Side-chain variation in a minibinder against an ArpU family regulator

The target was an ArpU family transcriptional regulator from Furfurilactobacillus.

Target sequence: MAENVNEDAVIEASKRELNKCGQLMRQAGRRMSELKSPVFDAQPKSPSYSNHTEERMAKRLDAENELRDILLAIELCDNKSKQILYDLYVDPSEYSDIEVMLHVGYQSSRYAYYKRRALLRFAEGYKQGEIFEKLETLA

Starting minibinder sequence: DLFERVVRELEAGDEPSREAAALLRRARRTGRPLQPEEFRRNGPAIRALARFIESGGPLAPAAFEILEGLMFPDASPAEDEEADW

Modelled complex:
């Protein structure tokens, strides 16, 4: 991976992908047994099916695949990064930065450093470095 | 005394804010640092404290410094400095 890419742009791209987790989990029907936290969202109920069942299933599978890519990138991170990213972006409680800082037990400067590192490491593992590749072609 | 001002403002708020104030008073009274697991058991109180700090009000910076002092009294470099610097 190119270490000299604009890190702020990488971090913003990582945040954009990670912020999709809540919607993707609802669209994919909550495969939360693969996560280590309880899910408080009601699982999608599909009592009102459209006439396009095949399209609905395809959208659910697409959401599952996108969610899988995000969760795999988190899982590939070191344990500190995994804990921060999971609490901040995946947990349905919508924790703020201060709440996550308190949960992981880091003072503010250490939290800021490890959060930044976690977002960069996410980008390394997300779709085999796609974020870095896209930003390098735009330079 | 900024501690007393912060705690009294939390005590004037909703129930989670009053619980946050109680956590701060206990930690100061006992001299024992607040631990991460206490925050997990007191989620609403921690959320209230986080919101107080994030509000940008006149006491927010003092509240943050008080919280960090009660959690990290030794203020040592991170034990994880061995990780990939």

Every structure and binding outcome described here was predicted by computation, and none was measured.

1. The sequence containing Ala45Pro was predicted to bind the target about as tightly as the starting design, which remained the template for further edits. Neither residue at this site in binder helix 4 made lasting contact with the target. Binder Arg47 lost its hydrogen bond to the backbone of target Glu94, apparently at little cost.

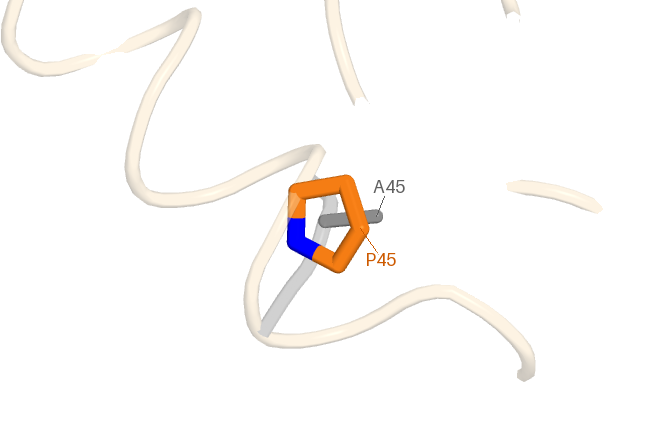
Ala45Pro, with the old side chain in gray and the new in orange; target residues, blue in the close-ups, are too distant to appear here. Dashes in these pictures mark polar contacts in a single prediction; the discussion ignores those that don't recur across predictions.

2. The Arg47Ala mutant was expected to bind less avidly than the template and was set aside. From helix 4, Arg47 had formed a salt bridge with target Glu99, lain against that residue, and hydrogen-bonded to the backbone of target Ser93 and Glu94. The mutant could not be placed reliably on the target, but alanine lacks both the reach and the charge for these interactions, which probably explained the loss.

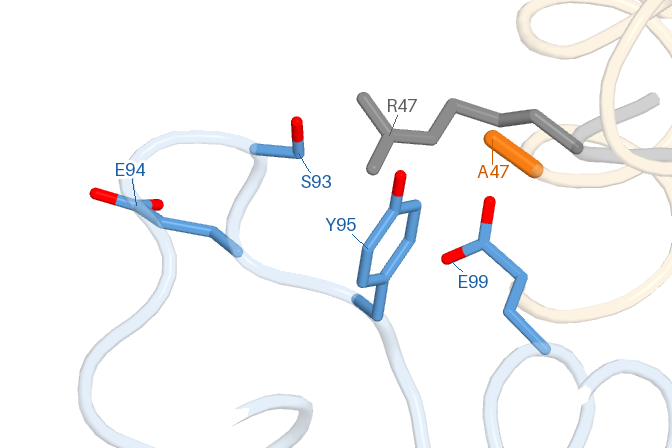
Arg47Ala, shown with target Ser93, Glu94, Tyr95 and Glu99.

3. What Asp84Gln produced in the prediction was essentially unaltered binding, so the template was kept. Asp84, in binder helix 6, had paired with target Arg121, whereas the neutral glutamine found no regular partner. That salt bridge therefore seemed to contribute little, as did the bond from binder Arg47 to target Glu94, which again disappeared.

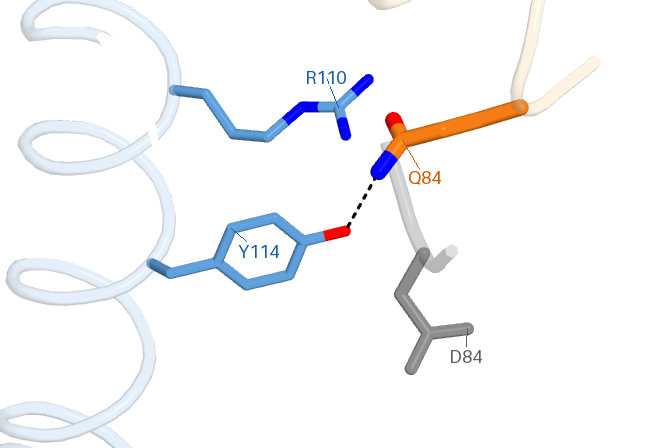
Asp84Gln near target Arg110 and Tyr114, with the old binder superimposed on the new pose.

4. Relative to the template, Glu54Val made the modelled interaction far weaker and was rejected. Glu54, in helix 4, had hydrogen-bonded to target Ser96 while resting against target Ile98. No dependable complex emerged for the variant. Valine cannot accept that hydrogen bond, and its branched side chain is less suited to a helix, so either property may have contributed.

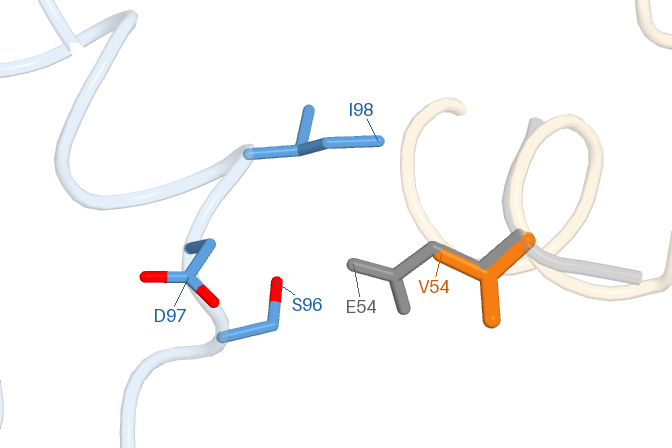
Glu54Val beside target Ser96, Asp97 and Ile98, with the variant superimposed on the earlier design's pose.

5. When Arg47Glu was introduced, the computed verdict for binding was severe impairment, and the edit was dropped. The binder's position on the target became uncertain. A plausible reading was that glutamate put a negative charge opposite target Glu99, formerly the arginine's salt-bridge partner, and could not donate hydrogen bonds to the neighboring target backbone.

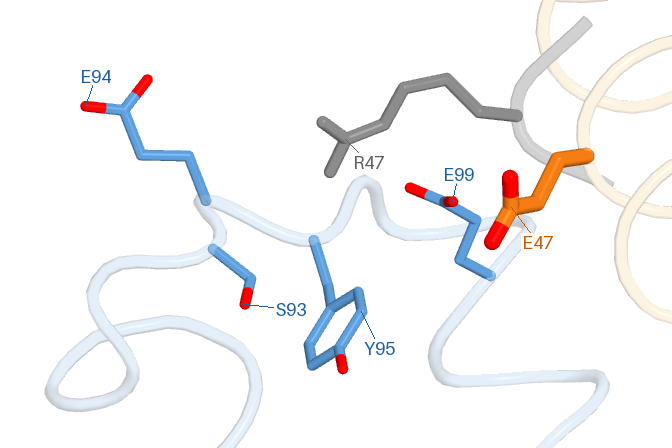
Arg47Glu, shown with target Ser93, Glu94, Tyr95 and Glu99.

6. The sequence containing Arg47Met was predicted to bind much more loosely than the template, which kept its arginine. Methionine preserves a long, flexible side chain but offers neither a positive charge for target Glu99 nor donors for the target backbone, and it gave no well-defined binding mode. Together, the replacements suggested that the charged tip of Arg47 mattered, although the contacts did not explain why alanine cost the least.

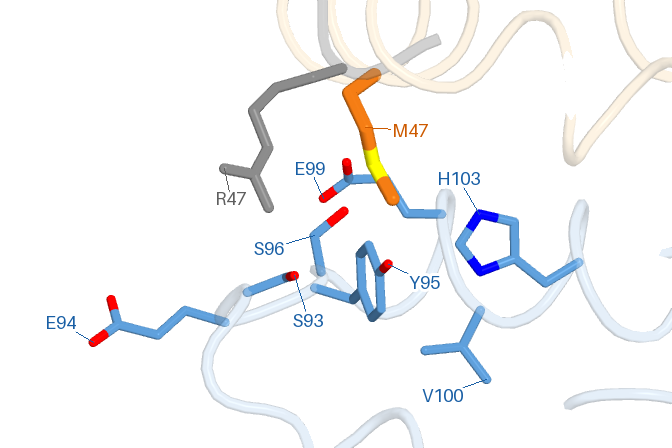
Arg47Met superimposed on the earlier design's pose, with target residues including Ser93, Glu94, Glu99 and His103.

7. The Glu68Leu mutant was expected to bind far less avidly than the template and was discarded. Glu68, in binder helix 5, had hydrogen-bonded to both the backbone and the side chain of target Ser108. With leucine, the arrangement of the complex was left in doubt. A nonpolar side chain of similar size presumably could not replace a carboxylate at this polar site.

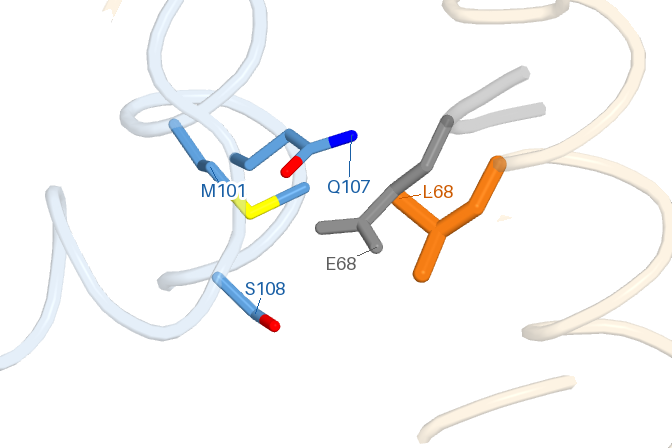
Glu68Leu alongside target Met101, Gln107 and Ser108.

8. What Phe64Val produced was much weaker predicted binding, and the template stayed as it was. The ring of Phe64, also in helix 5, had lain against target Met101 and Ser108. The variant's placement was too uncertain to interpret, but the smaller valine probably could not cover the surface that the ring had buried.

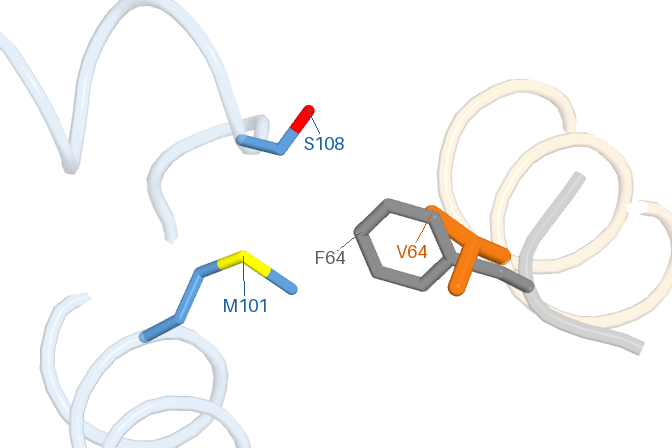
Phe64Val next to target Met101 and Ser108.

9. Relative to the template, Phe72Pro made the modelled interaction far stronger, and this variant became the new template. In the binder loop after helix 5, Phe72 had contacted target Gly105, Tyr106 and Gln107, whereas proline only grazed Gln107. The gains lay elsewhere: binder Pro36 met target His103, binder Arg40 formed a salt bridge with target Asp87, and binder Met71 reached target Gly105, although binder Arg47 lost its bond to target Glu94. Removing the bulky ring or stiffening the loop may have let the whole binder settle more favorably.

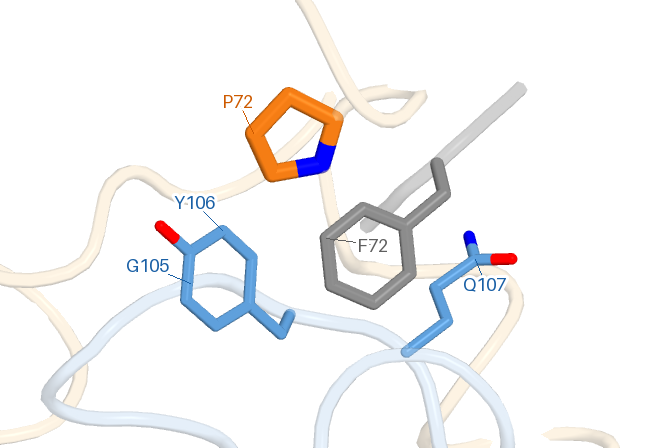
Phe72Pro, shown with target Gly105, Tyr106 and Gln107.

10. When Glu54Asp was introduced, the computed verdict was no appreciable change in binding, and glutamate was retained. The shorter aspartate only brushed target Ser96 and Ile98, while binder Glu68 gained contact with target Gln107. Set beside the valine result, this suggested that an acidic or polar residue at position 54 mattered more than the particular hydrogen bond to Ser96.

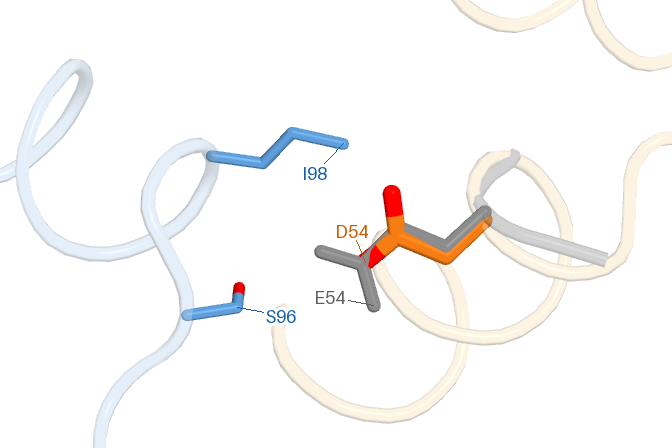
Glu54Asp beside target Ser96 and Ile98.

11. The sequence containing Asp74Lys was predicted to bind much more loosely than the template and was rejected. In the binder loop, Asp74 had formed a salt bridge with target Arg110 and a hydrogen bond to the backbone of target Gln107. Lysine lay against target Tyr106 and Arg110 but made neither bond, and its charge probably repelled the arginine. Binder Glu68 gained contact with Gln107, but binder Pro36 parted from target His103, and binder Arg40 from target Asp87.

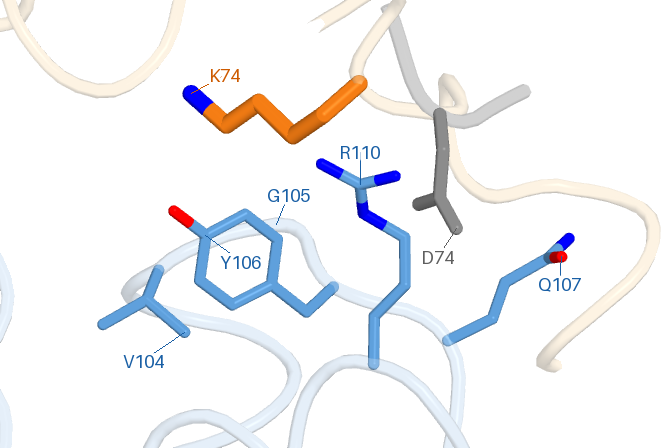
Asp74Lys among target Val104, Gly105, Tyr106, Gln107 and Arg110.

12. The Arg40Tyr mutant was expected to bind less avidly than the template and was not carried forward. Like arginine, tyrosine at this helix 3 position rested against target His103, but it could not maintain the salt bridge with target Asp87. Binder Pro36 also lost contact with His103, and binder Phe64 with target Ile98. The ring thus appeared to replace only part of what arginine had supplied.

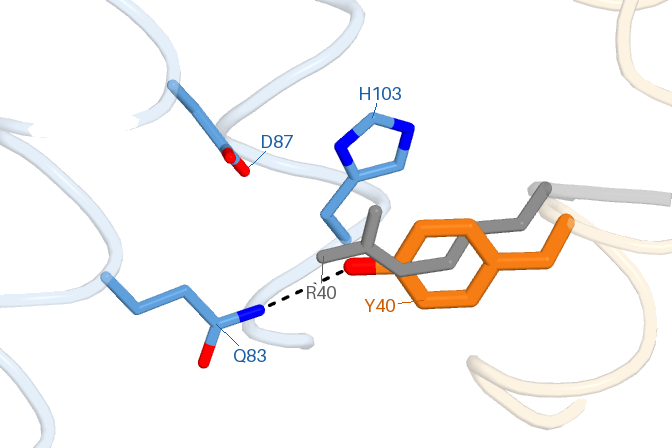
Arg40Tyr, shown with target Gln83, Asp87 and His103.

13. What Asp74His produced was weaker predicted binding, so the template kept Asp74. Histidine hydrogen-bonded to target Gln107 and lay against both that residue and target Arg110, but the salt bridge to Arg110 was gone, as was that between binder Arg40 and target Asp87. The ranking of aspartate above largely neutral histidine, and histidine above lysine, was consistent with a preference for negative charge here.

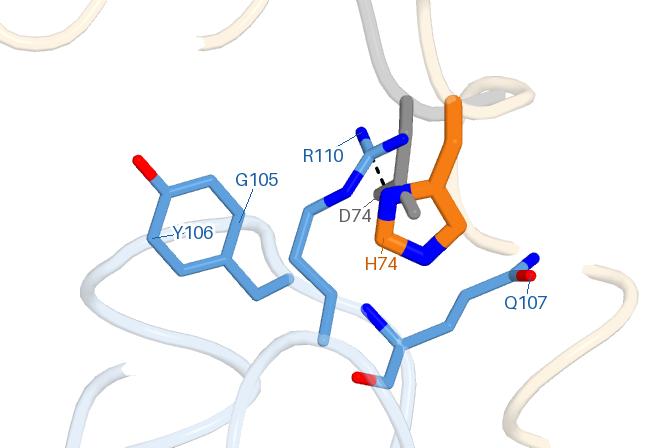
Asp74His near target Gly105, Tyr106, Gln107 and Arg110.

14. Relative to the template, Arg40Gln made the modelled interaction far weaker and was dropped. Glutamine gave up the salt bridge with target Asp87 and scarcely reached target His103, from which binder Pro36 also separated. Since tyrosine had stayed against His103 and suffered less, both charge and packing seemed to count at position 40.

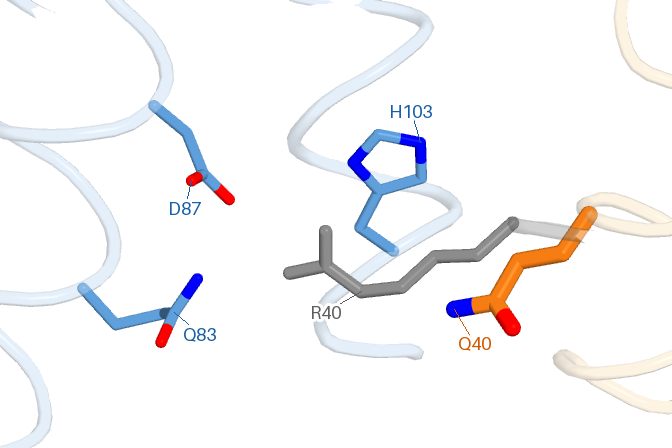
Arg40Gln alongside target Gln83, Asp87 and His103.

15. When Ala75Pro was introduced, the computed verdict for binding was improvement, and the edit joined Phe72Pro in the template. Ala75, in the binder loop, had made only glancing contact with target Arg110. Proline nestled against target Tyr106 and hydrogen-bonded to Arg110 through its backbone, while binder Asp74 also came to rest on Tyr106. Because proline restricts backbone rotation, it may have held the loop in a shape suited to this surface.

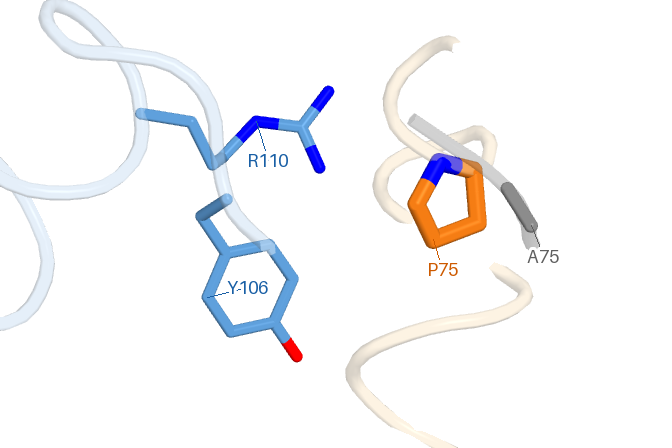
Ala75Pro next to target Tyr106 and Arg110.

16. The sequence containing Ile46Thr was predicted to bind more tightly and became the template. Both residues at this helix 4 position lay against target Leu102, so the local contact did not explain the gain. Elsewhere, binder Pro36 reached target Gly105 and binder Glu68 gained a backbone hydrogen bond to target Gln107, while binder Phe64 left target Ile98 and binder Met71 left target Tyr106 and Gln107. The smaller threonine may have allowed the helices to shift.

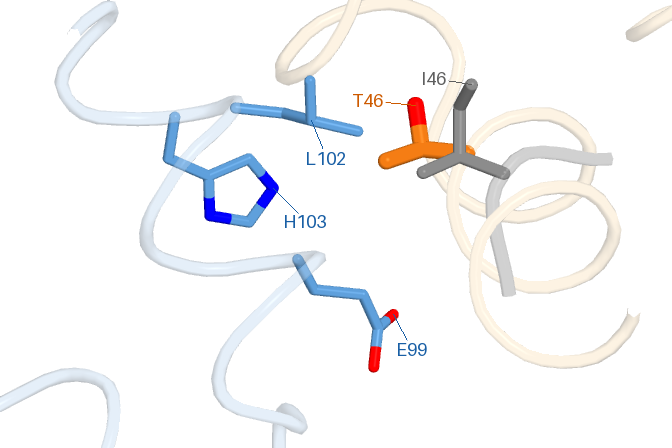
Ile46Thr, shown with target Glu99, Leu102 and His103.

17. The Asp80Glu mutant was expected to bind much as the template did and was not adopted. Either acid, projecting from binder helix 6, formed salt bridges with target Lys80 and Arg110 and hydrogen bonds with target Tyr106 and Tyr114. Glutamate lost the aspartate's close packing against the tyrosines, which suggested that the shared carboxylate mattered more than side-chain length.

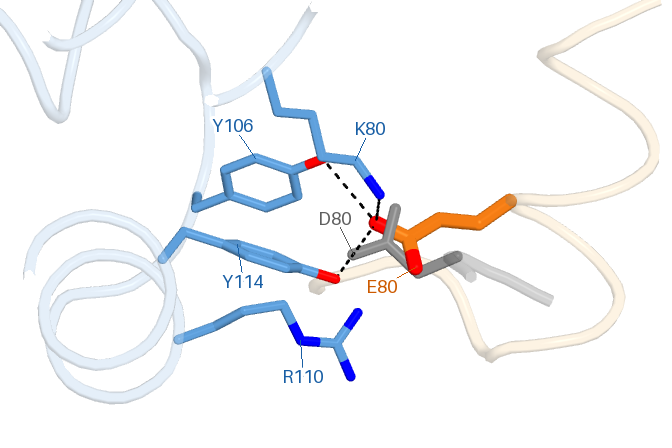
Asp80Glu among target Lys80, Tyr106, Arg110 and Tyr114.

18. What Asp84Trp produced was about the same predicted binding, leaving the template unchanged. In this template, Asp84 lay against target Lys80 and formed a salt bridge with it; tryptophan kept the contact without the charge pairing. As with glutamine in step 3, an acid seemed dispensable so near the end of the binder chain.

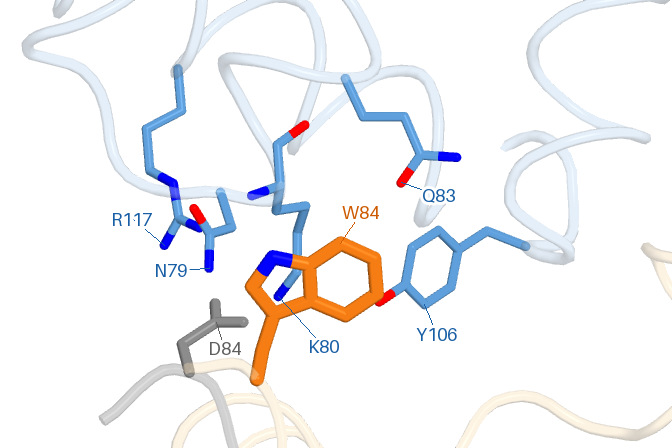
Asp84Trp near target Asn79, Lys80, Gln83, Tyr106 and Arg117.

19. Relative to the template, Met71Tyr made the modelled interaction weaker and was rejected. Met71, in the binder loop, had fitted against target Met101 and Leu102. Tyrosine contacted target Leu102, Gly105 and Tyr106, hydrogen-bonded to the backbone of Leu102 and Gly105, and bonded through its own backbone to target Gln107, but it no longer met Met101. The new bonds may not have repaid the cost of burying polar groups and losing methionine's flexible, nonpolar fit.

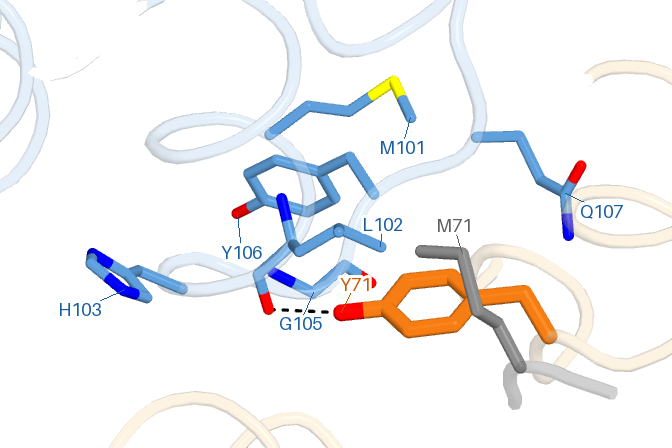
Met71Tyr, shown with target Met101, Leu102, His103, Gly105, Tyr106 and Gln107.

The best-ranked design of the series was the template from step 16, which carried Ile46Thr, Phe72Pro and Ala75Pro. It was predicted to bind far better than the starting design, and its interface was modelled with confidence.

Final minibinder sequence: DLFERVVRELEAGDEPSREAAALLRRARRTGRPLQPEEFRRNGPATRALARFIESGGPLAPAAFEILEGLMPPDPSPAEDEEADW

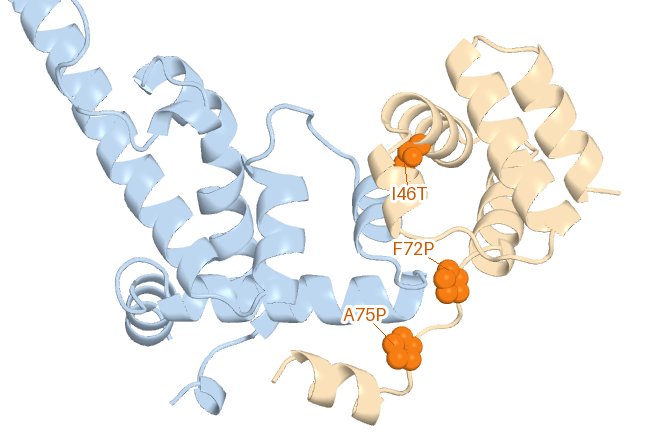
The whole final complex, with the target in pale blue, the binder in pale orange and the side chains that differ from the start as orange spheres.

Overall, the predictions favored a binder that covered the nonpolar patch formed by target Ile98, Met101 and Leu102. Binder Ala50 and Ile53 lay against Ile98, binder Phe64 and Met71 against Met101, and binder Phe39, Thr46, Leu67 and Met71 against Leu102. Among the positions varied, phenylalanine was preferred to valine at 64, methionine to tyrosine at 71, and threonine to isoleucine at 46.

Around this patch, the predictions favored matched polar groups: binder Arg47 facing target Glu99, an acid at binder position 54 near target Ser96, binder Glu68 at target Ser108, binder Arg40 against target His103, and binder Asp74 beside target Gln107 and Arg110. The salt bridges of Arg40 and Asp74 were absent from the final model, so charge pairing may have been only part of their value. Either acid served at binder position 80, facing target Lys80 and Arg110, while positions 45 and 84 tolerated the replacements tried.

In the binder loop, the predictions favored proline at positions 72 and 75, with the largest gain coming from the replacement of Phe72. They argued against removing the arginines at 40 and 47, putting nonpolar side chains at 54 or 68, shrinking the side chain at 64, and giving up the acid at 74, especially for a positive charge.